# Reshaping a nanobody against a HicA family toxin

A lone tryptophan sits in a β-strand of the target, a HicA family toxin from a type II toxin–antitoxin system of Chitinophaga. Nearby are other strand residues and helices bearing both polar and hydrophobic side chains. The binder was a nanobody of 122 residues. All structures and binding effects described here were inferred by computation, and none was observed experimentally.

Target sequence: MNNLSSSGVSLDTFRSFLLSKGFQFRFIPGGFEKWARPGKDRPVIIRMYQDPVPQFIVRTALRGILLRQEELQAFIDQELA

Starting nanobody: QVQLVESGGGSVQPGESLRLSCQASGRTFRIIGGAWYRQAPGKQRELVARILPLGGILYGDSAWGRFTISRDNTRNTVYLQMTSLNVEDTAVYYCNGKLASIDDPRDRREYWGRGTQVTVSS

Backbone model:
Amino acid sequence: MNNLSSSGVSLDTFRSFLLSKGFQFRFIPGGFEKWARPGKDRPVIIRMYQDPVPQFIVRTALRGILLRQEELQAFIDQELA
Amino acid sequence: QVQLVESGGGSVQPGESLRLSCQASGRTFRIIGGAWYRQAPGKQRELVARILPLGGILYGDSAWGRFTISRDNTRNTVYLQMTSLNVEDTAVYYCNGKLASIDDPRDRREYWGRGTQVTVSS
């Protein structure tokens, strides 16, 4: 079982998940990337080269964009299949 | 052993186009994601474009609007189509590939190619 609460999420998986939810990617200085979508939610900011994305960051991001961990887990399970 | 082999580099004049290719060798791993980076003399390596395993695409600032990344899973290859080239695009272009073992999809590895030179000059 790929559990979000234990080790974090691969950077590419998290990027793909954000794309699937309508987020758009932008660079920002300092080795960060910003993900935003029109008219909704706070932007998600993550380090450009931190792989995996730490679970604390994943949980904070999901709360800020009002998505449940179950949605991310389902996305991860589909990618692994 | 798995290698990423870049091809398609060369010298062109401003305004011309080039297509770079990056193919994973061998039959035990497949490319699941890929990226192109470039490094000009005296500059840090920068992301040009990345294609994610599910097909999502990220473009770096320098490539936006002019370059297109794509992947051909049957040829195990990632491409970078470059158009409207200018002198500032002169650099060594490096392929970075994320590969997954066919026998064990959890066995994922990341490789860099040796780079291919692109030179834009009149």

Numbering is sequential along each chain and follows no antibody scheme. Mutations always refer to the nanobody, and most lay in CDR2, the second of its antigen-binding loops. Each mutant was made from, and compared with, the best design so far, called the template. The first template was the starting nanobody, which could not be placed reliably on the target.

## 1. Leu52Tyr + Tyr59Arg

Neither Leu52 nor Tyr59, both in CDR2, had a defined partner. Replacing them was predicted to be tolerated, with no real gain, and the template stayed. Tyr52 hydrogen-bonded to target Asp12 and lay against Asp12, Ser16 and Leu19, while Arg59 only grazed target Phe25. These contacts did not explain the lack of improvement.

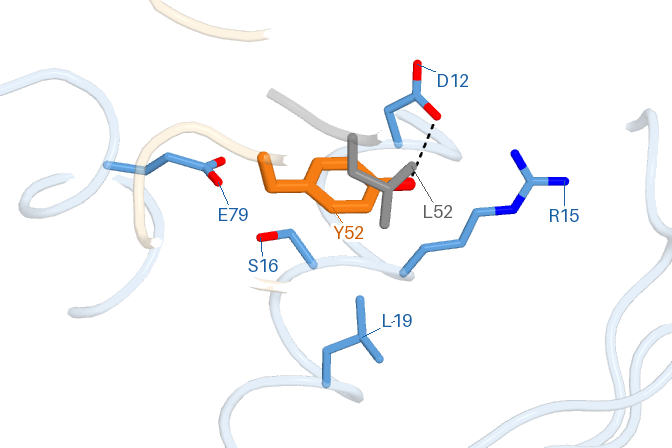
Leu52Tyr is shown near target Asp12, Arg15, Ser16 and Leu19, with the old side chain gray, the new one orange and target residues blue. Here and below, any dashes link polar atoms that lie close in one sampled model; a bond that most other predictions lack is treated as absent in the text.

## 2. Gly56Arg + Leu58Ile

Further along CDR2, Gly56 and Leu58 likewise lacked assignable contacts. Adding a long cation at one position and a β-branched side chain at the other was predicted to diminish binding. The mutant had no dependable placement either, so no structural cause could be given.

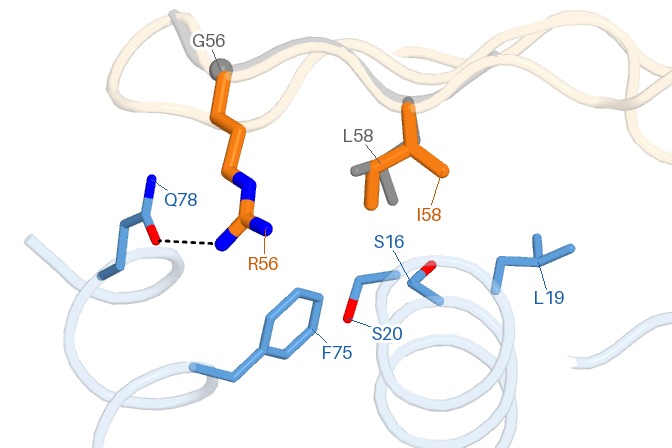
Gly56Arg and Leu58Ile appear near target Ser16, Leu19, Ser20 and Phe75, with the old binder laid onto the new pose.

## 3. Leu58Phe + Tyr59Phe

Leu58 and Tyr59, still without known partners, both became phenylalanine. The pair was predicted to be advantageous, and this mutant became the template. Phe58 nestled against target Arg15, Phe25 and Trp35, whereas Phe59 merely brushed Phe25. A flat ring suits aromatic neighbours and can also lie along an arginine side chain, so Phe58 was the likelier contributor, although the mutations were not separated.

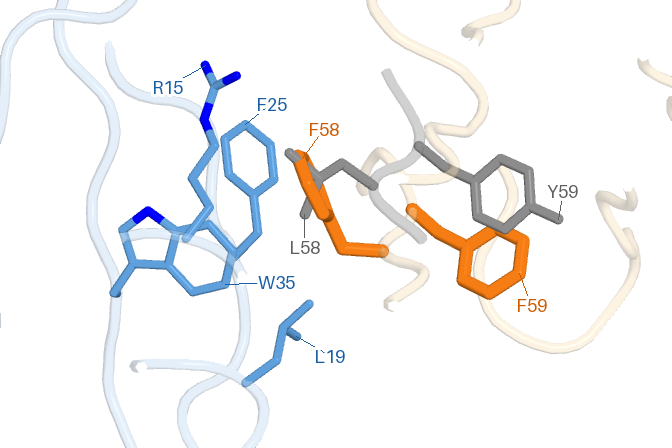
Leu58Phe and Tyr59Phe are drawn with target Arg15, Leu19, Phe25 and Trp35.

## 4. Leu54Arg + Phe59Tyr

In the template, Leu54 rested on target Phe75 and Glu79, and Phe59 skimmed Phe25. The double mutation was predicted to leave binding about the same and was not retained. Arg54 leaned on the same residues as leucine had, without forming a salt bridge to Glu79, and Tyr59 stayed peripheral. The arginine apparently served only as another long packing group here.

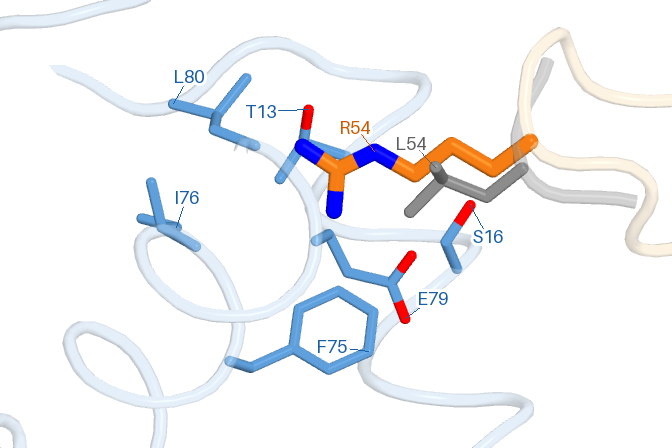
Leu54Arg is shown among target Thr13, Ser16, Phe75, Ile76 and Glu79.

## 5. Leu52Tyr + Phe58Tyr

Leu52 lay against target Asp12, Arg15 and Ser16, and Phe58 against Arg15, Phe25 and Trp35. Tyrosine at both positions was predicted to be severely damaging. No reliable complex remained. The extra hydroxyl at 58 may have fitted poorly among the aromatic residues, or Tyr52, tolerated in mutant 1, may have been too bulky in this arrangement.

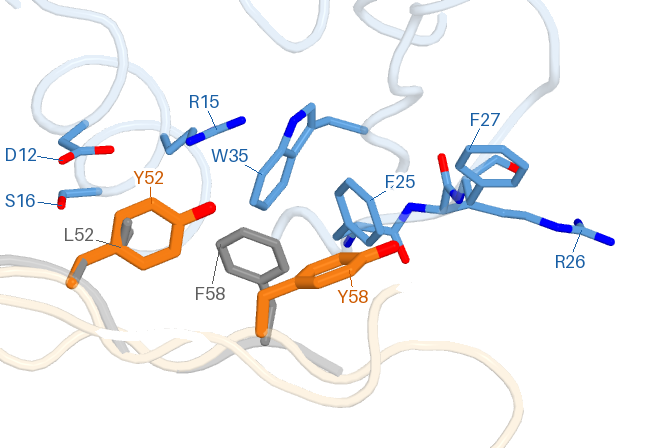
Leu52Tyr and Phe58Tyr are laid onto the template's pose near target Asp12, Arg15, Phe25 and Trp35.

## 6. Gly56Tyr + Ile57Lys

Gly56 and Ile57 each made only glancing contact with target Leu19. Their replacement was predicted to boost binding, and both mutations entered the template. Tyr56 spread across target Ser16, Leu19 and Ser20, while Lys57 remained as marginal as isoleucine had been. The gain probably came from the ring covering a helical surface that glycine had left bare, with tyrosine suiting its mixed polar and hydrophobic character.

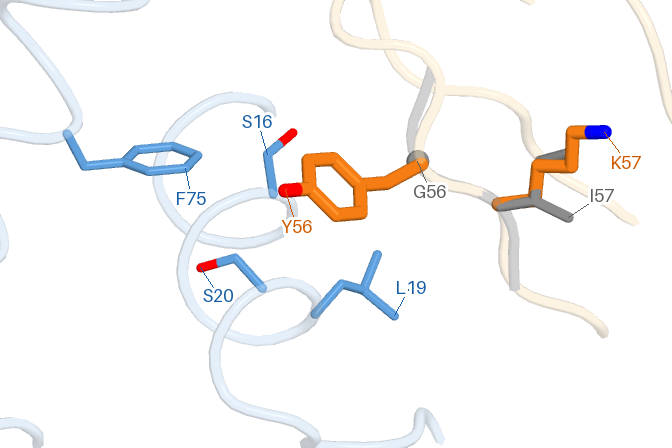
Gly56Tyr and Ile57Lys are drawn beside target Ser16, Leu19, Ser20 and Phe75.

## 7. Lys57Ile + Phe58Leu

Lys57 lightly touched target Leu19, and Phe58 now packed against Arg15, Leu19, Phe25 and Trp35. Restoring both starting residues was predicted to diminish binding sharply. The binder's position became uncertain even with Tyr56 present. Since isoleucine at 57 had been compatible with a defined complex, loss of the Phe58 ring was the more plausible cause.

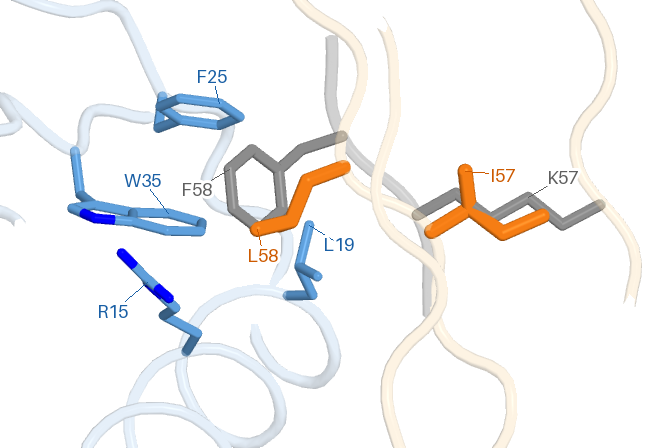
Lys57Ile and Phe58Leu appear with target Arg15, Leu19, Phe25 and Trp35.

## 8. Leu52Ser + Lys98Asp

Both original residues met target Asp12: Leu52 by packing, which extended to Arg15 and Ser16, and Lys98 of CDR3 through a salt bridge. A large loss of binding was predicted for the mutant, which had no settled orientation. Serine would cover less of the helix, and Asp98 would exchange attraction for repulsion. Either could have been responsible.

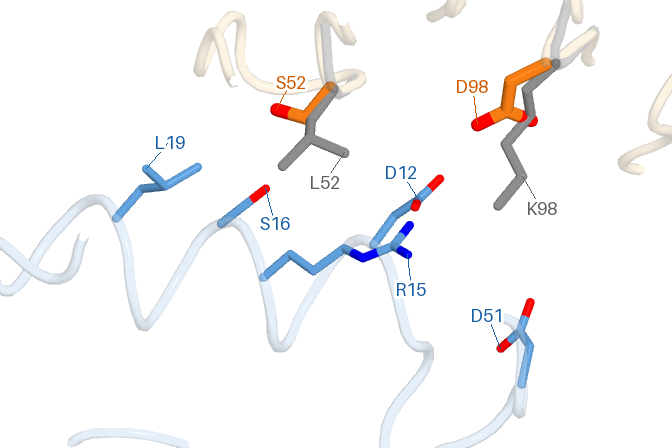
Leu52Ser and Lys98Asp are superimposed on the template's pose near target Asp12, Arg15, Ser16 and Asp51.

## 9. Leu54Phe + Tyr56Ala

Leu54 contacted target Phe75 and Glu79, while Tyr56 covered Ser16, Leu19 and Ser20. Enlarging the first and truncating the second was predicted to be highly damaging, and no trustworthy interface emerged. Alanine presumably uncovered the helix. Because glycine at 56 had allowed a defined complex, however, a poor fit of the rigid Phe54 ring may also have mattered.

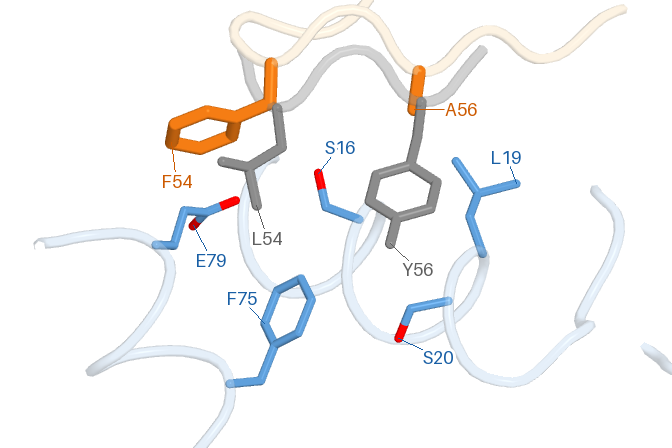
Leu54Phe and Tyr56Ala are shown with target Ser16, Leu19, Ser20, Phe75 and Glu79.

## 10. Pro53Ser + Leu54Arg

Pro53 sat against target Asp12, and Leu54 against Phe75 and Glu79. Together these mutations were predicted to be advantageous, and they were carried into the template.

Ser53 hydrogen-bonded to Asp12 through both backbone and side chain. Arg54 kept the packing of leucine and added a salt bridge to Glu79, with hydrogen bonds to target Thr13 and the backbone of Phe75 and Ile76. The salt bridge from binder Lys98 to Asp12 was lost. In mutant 4, with Pro53 beside it, Arg54 had made none of these polar contacts. Proline lacks a backbone NH and restricts the chain, so removing it probably supplied a donor for Asp12 and let the arginine reach its partners.

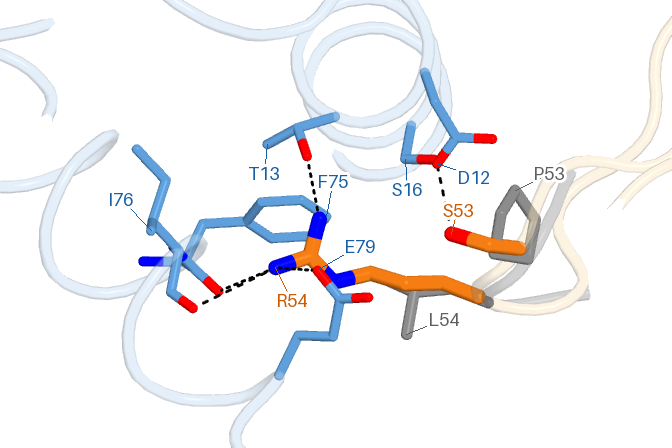
Pro53Ser and Leu54Arg are drawn among target Asp12, Thr13, Phe75, Ile76 and Glu79.

## 11. Tyr56Asn + Phe58Ile

Tyr56 now reached target Phe75 as well as Ser16, Leu19 and Ser20, and Phe58 still met Arg15, Leu19, Phe25 and Trp35. Exchanging both rings for smaller side chains was predicted to diminish binding greatly. The complex could no longer be modelled with confidence, suggesting that the polar contacts at 53 and 54 could not hold it without the aromatic packing.

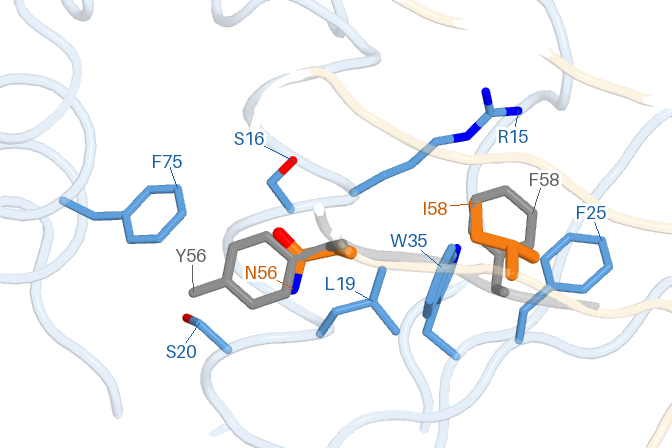
Tyr56Asn and Phe58Ile are overlaid on the template's pose beside target Arg15, Leu19, Phe25, Trp35 and Phe75.

## 12. Arg54Asn + Tyr56Asp

Arg54 linked target Thr13, Phe75, Ile76 and Glu79, next to the helical surface covered by Tyr56. The predicted effect of mutating both was severely damaging, with no clear binding mode left. Asparagine lacks the reach and charge of arginine, and aspartate would bring a carboxylate toward hydrophobic Leu19 and Phe75, so both neighbouring patches probably suffered.

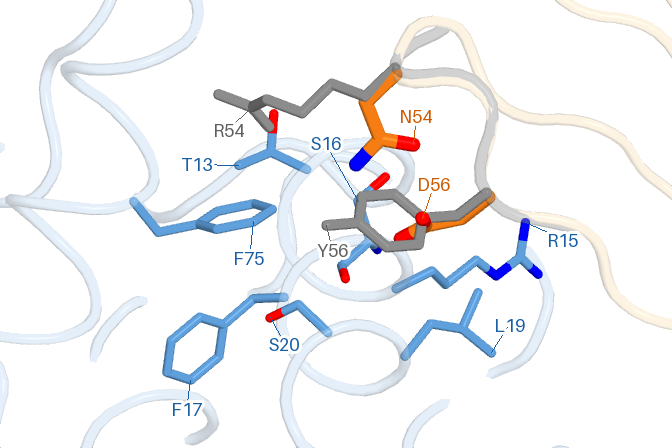
Arg54Asn and Tyr56Asp are placed on the template's pose near target Thr13, Ser16, Leu19 and Phe75.

## 13. Leu52Ile + Arg108Phe

Leu52 packed against target Asp12, Arg15 and Ser16, whereas Arg108 in CDR3 had no persistent partner on the target. This combination was predicted to diminish binding steeply, leaving the nanobody's placement unresolved. The contacts offered no clear explanation. Branching close to the backbone may have disturbed the fit at 52, or Phe108 may have altered CDR3 indirectly.

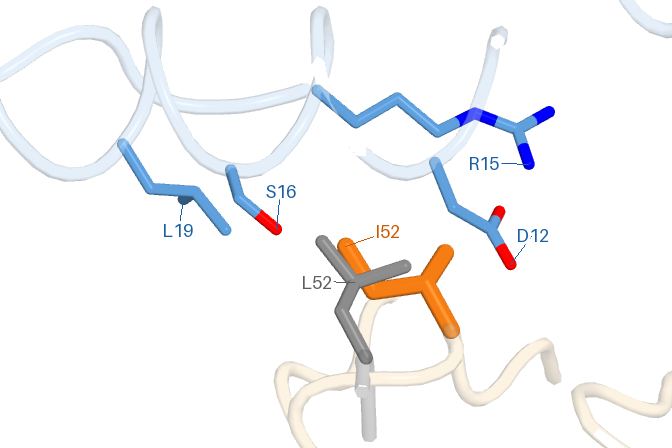
Leu52Ile is shown against target Asp12, Arg15, Ser16 and Leu19.

## 14. Ser53Pro + Arg54Thr

Ser53 hydrogen-bonded to target Asp12, and Arg54 engaged Thr13, Phe75, Ile76 and Glu79. Proline and threonine in their place were predicted to be strongly damaging, although a defined complex survived. Pro53 simply packed on Asp12, while Thr54 hydrogen-bonded to Ser16 and touched Ser16 and Glu79. Binder Lys98 regained its salt bridge to Asp12, which apparently could not offset the lost polar network and Phe75 packing.

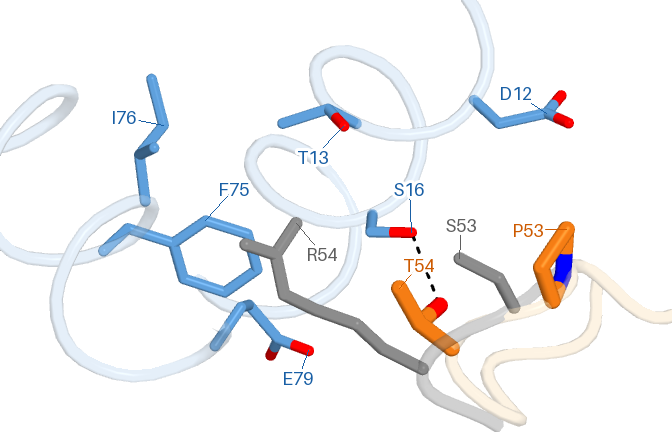
Ser53Pro and Arg54Thr appear with target Asp12, Thr13, Ser16, Phe75 and Glu79.

## 15. Arg54His + Phe58Lys

This mutant altered both Arg54, the partner of target Glu79 and its neighbours, and Phe58, which lay against Arg15, Leu19, Phe25 and Trp35. Binding was predicted to diminish drastically, and no convincing complex formed. Histidine, shorter and mostly neutral, probably could not replace arginine, while lysine would put a positive charge beside Arg15 in a largely hydrophobic patch.

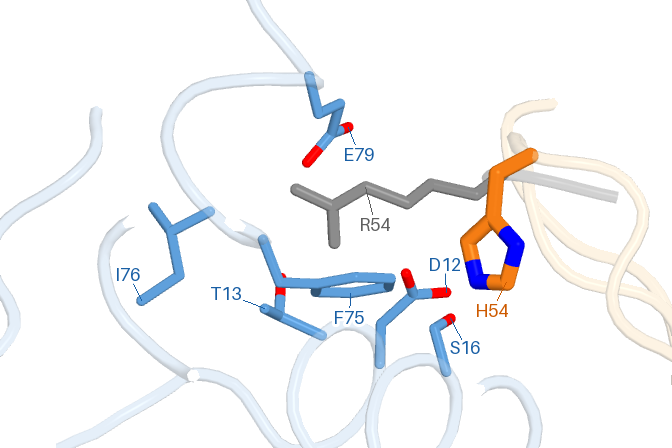
Arg54His is laid onto the template's pose near target Thr13, Phe75, Ile76 and Glu79.

## 16. Ser53His + Phe58Lys

Here the replacement of Phe58, on the patch around target Trp35, accompanied a mutation of Ser53, the hydrogen-bonding partner of Asp12. The pair was predicted to be very damaging. The interface was undefined even though Arg54 remained. Lys58 was shared with mutant 15 and was therefore the leading suspect, though crowding by His53 could not be excluded.

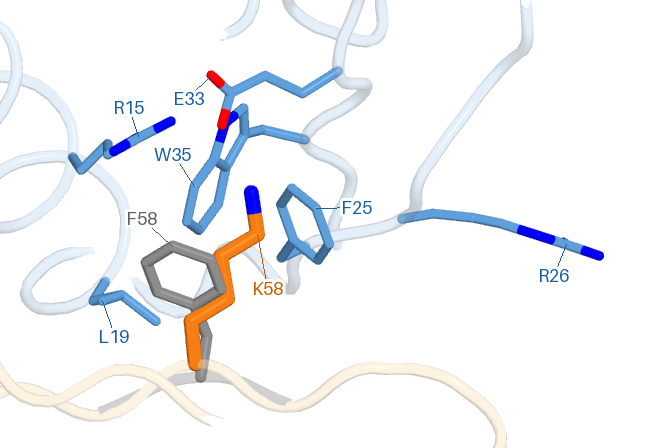
Phe58Lys is superimposed on the template's pose among target Arg15, Leu19, Phe25 and Trp35.

## 17. Arg50Asp + Ser53Leu

Arg50 of CDR2 lay close to the like charge of target Arg15, and Ser53 bonded to Asp12. The mutations were predicted to be tolerated, with binding essentially unchanged, so the template stood. Asp50 only grazed Arg15 and formed no salt bridge. Leu53 kept the backbone hydrogen bond to Asp12 and packed on target Leu80. The serine hydroxyl thus seemed replaceable, although opposing effects of the two mutations might have cancelled.

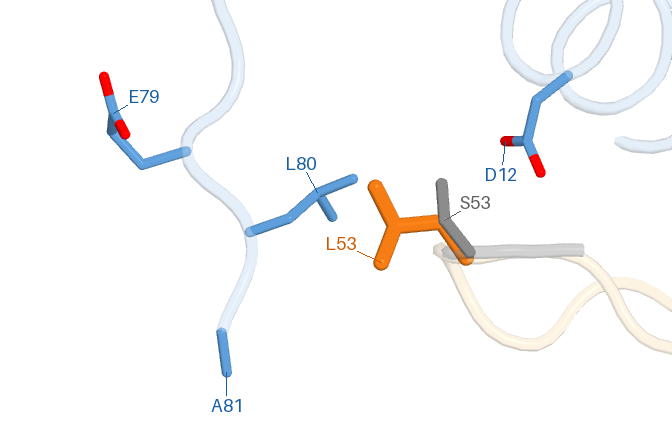
Ser53Leu is drawn with target Asp12, Glu79, Leu80 and Ala81.

## What the target wants from a binder

The best design was mutant 10, carrying Pro53Ser + Leu54Arg + Gly56Tyr + Ile57Lys + Leu58Phe + Tyr59Phe. It was predicted to bind far better than the starting nanobody, with a confidently modelled interface.

Final nanobody: QVQLVESGGGSVQPGESLRLSCQASGRTFRIIGGAWYRQAPGKQRELVARILSRGYKFFGDSAWGRFTISRDNTRNTVYLQMTSLNVEDTAVYYCNGKLASIDDPRDRREYWGRGTQVTVSS

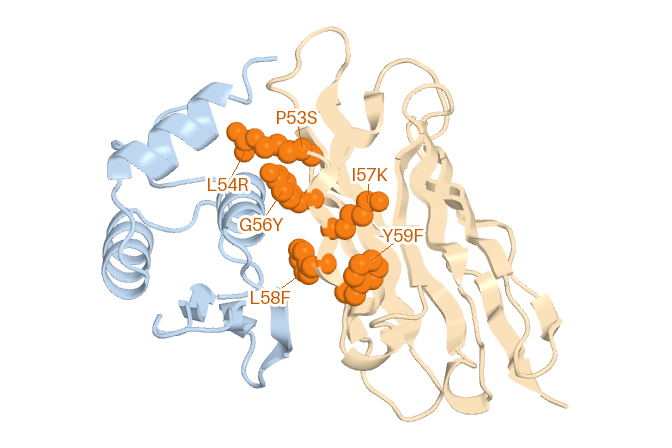
The final complex is shown with the target pale blue, the binder pale orange and the side chains that differ from the start as orange spheres.

CDR2 carried most of the interface. The predictions favored phenylalanine at binder position 58, against target Arg15, Leu19, Phe25 and Trp35, and tyrosine at 56, across Ser16, Leu19, Ser20 and Phe75. At 54 they favored arginine, long enough to pack on Phe75 while bonding to Thr13, Glu79 and the target backbone. That network appeared when position 53 offered a backbone NH to Asp12, as serine and leucine both did. Leucine at 52 covered Asp12, Arg15 and Ser16.

In the binder's framework, Tyr37 hydrogen-bonded to target Tyr49 and Leu47 packed on Phe25, though neither was varied. Positions 57 and 59 were peripheral, and removing the like charge at 50 brought no evident gain.

The predictions argued against aliphatic, charged or hydroxyl-bearing replacements for Phe58, small residues at 56, shorter or aromatic substitutes for Arg54, and proline at 53. They also gave no reason to change Leu52 or to make position 98 acidic. Since all mutations came in pairs, each individual preference remained an inference.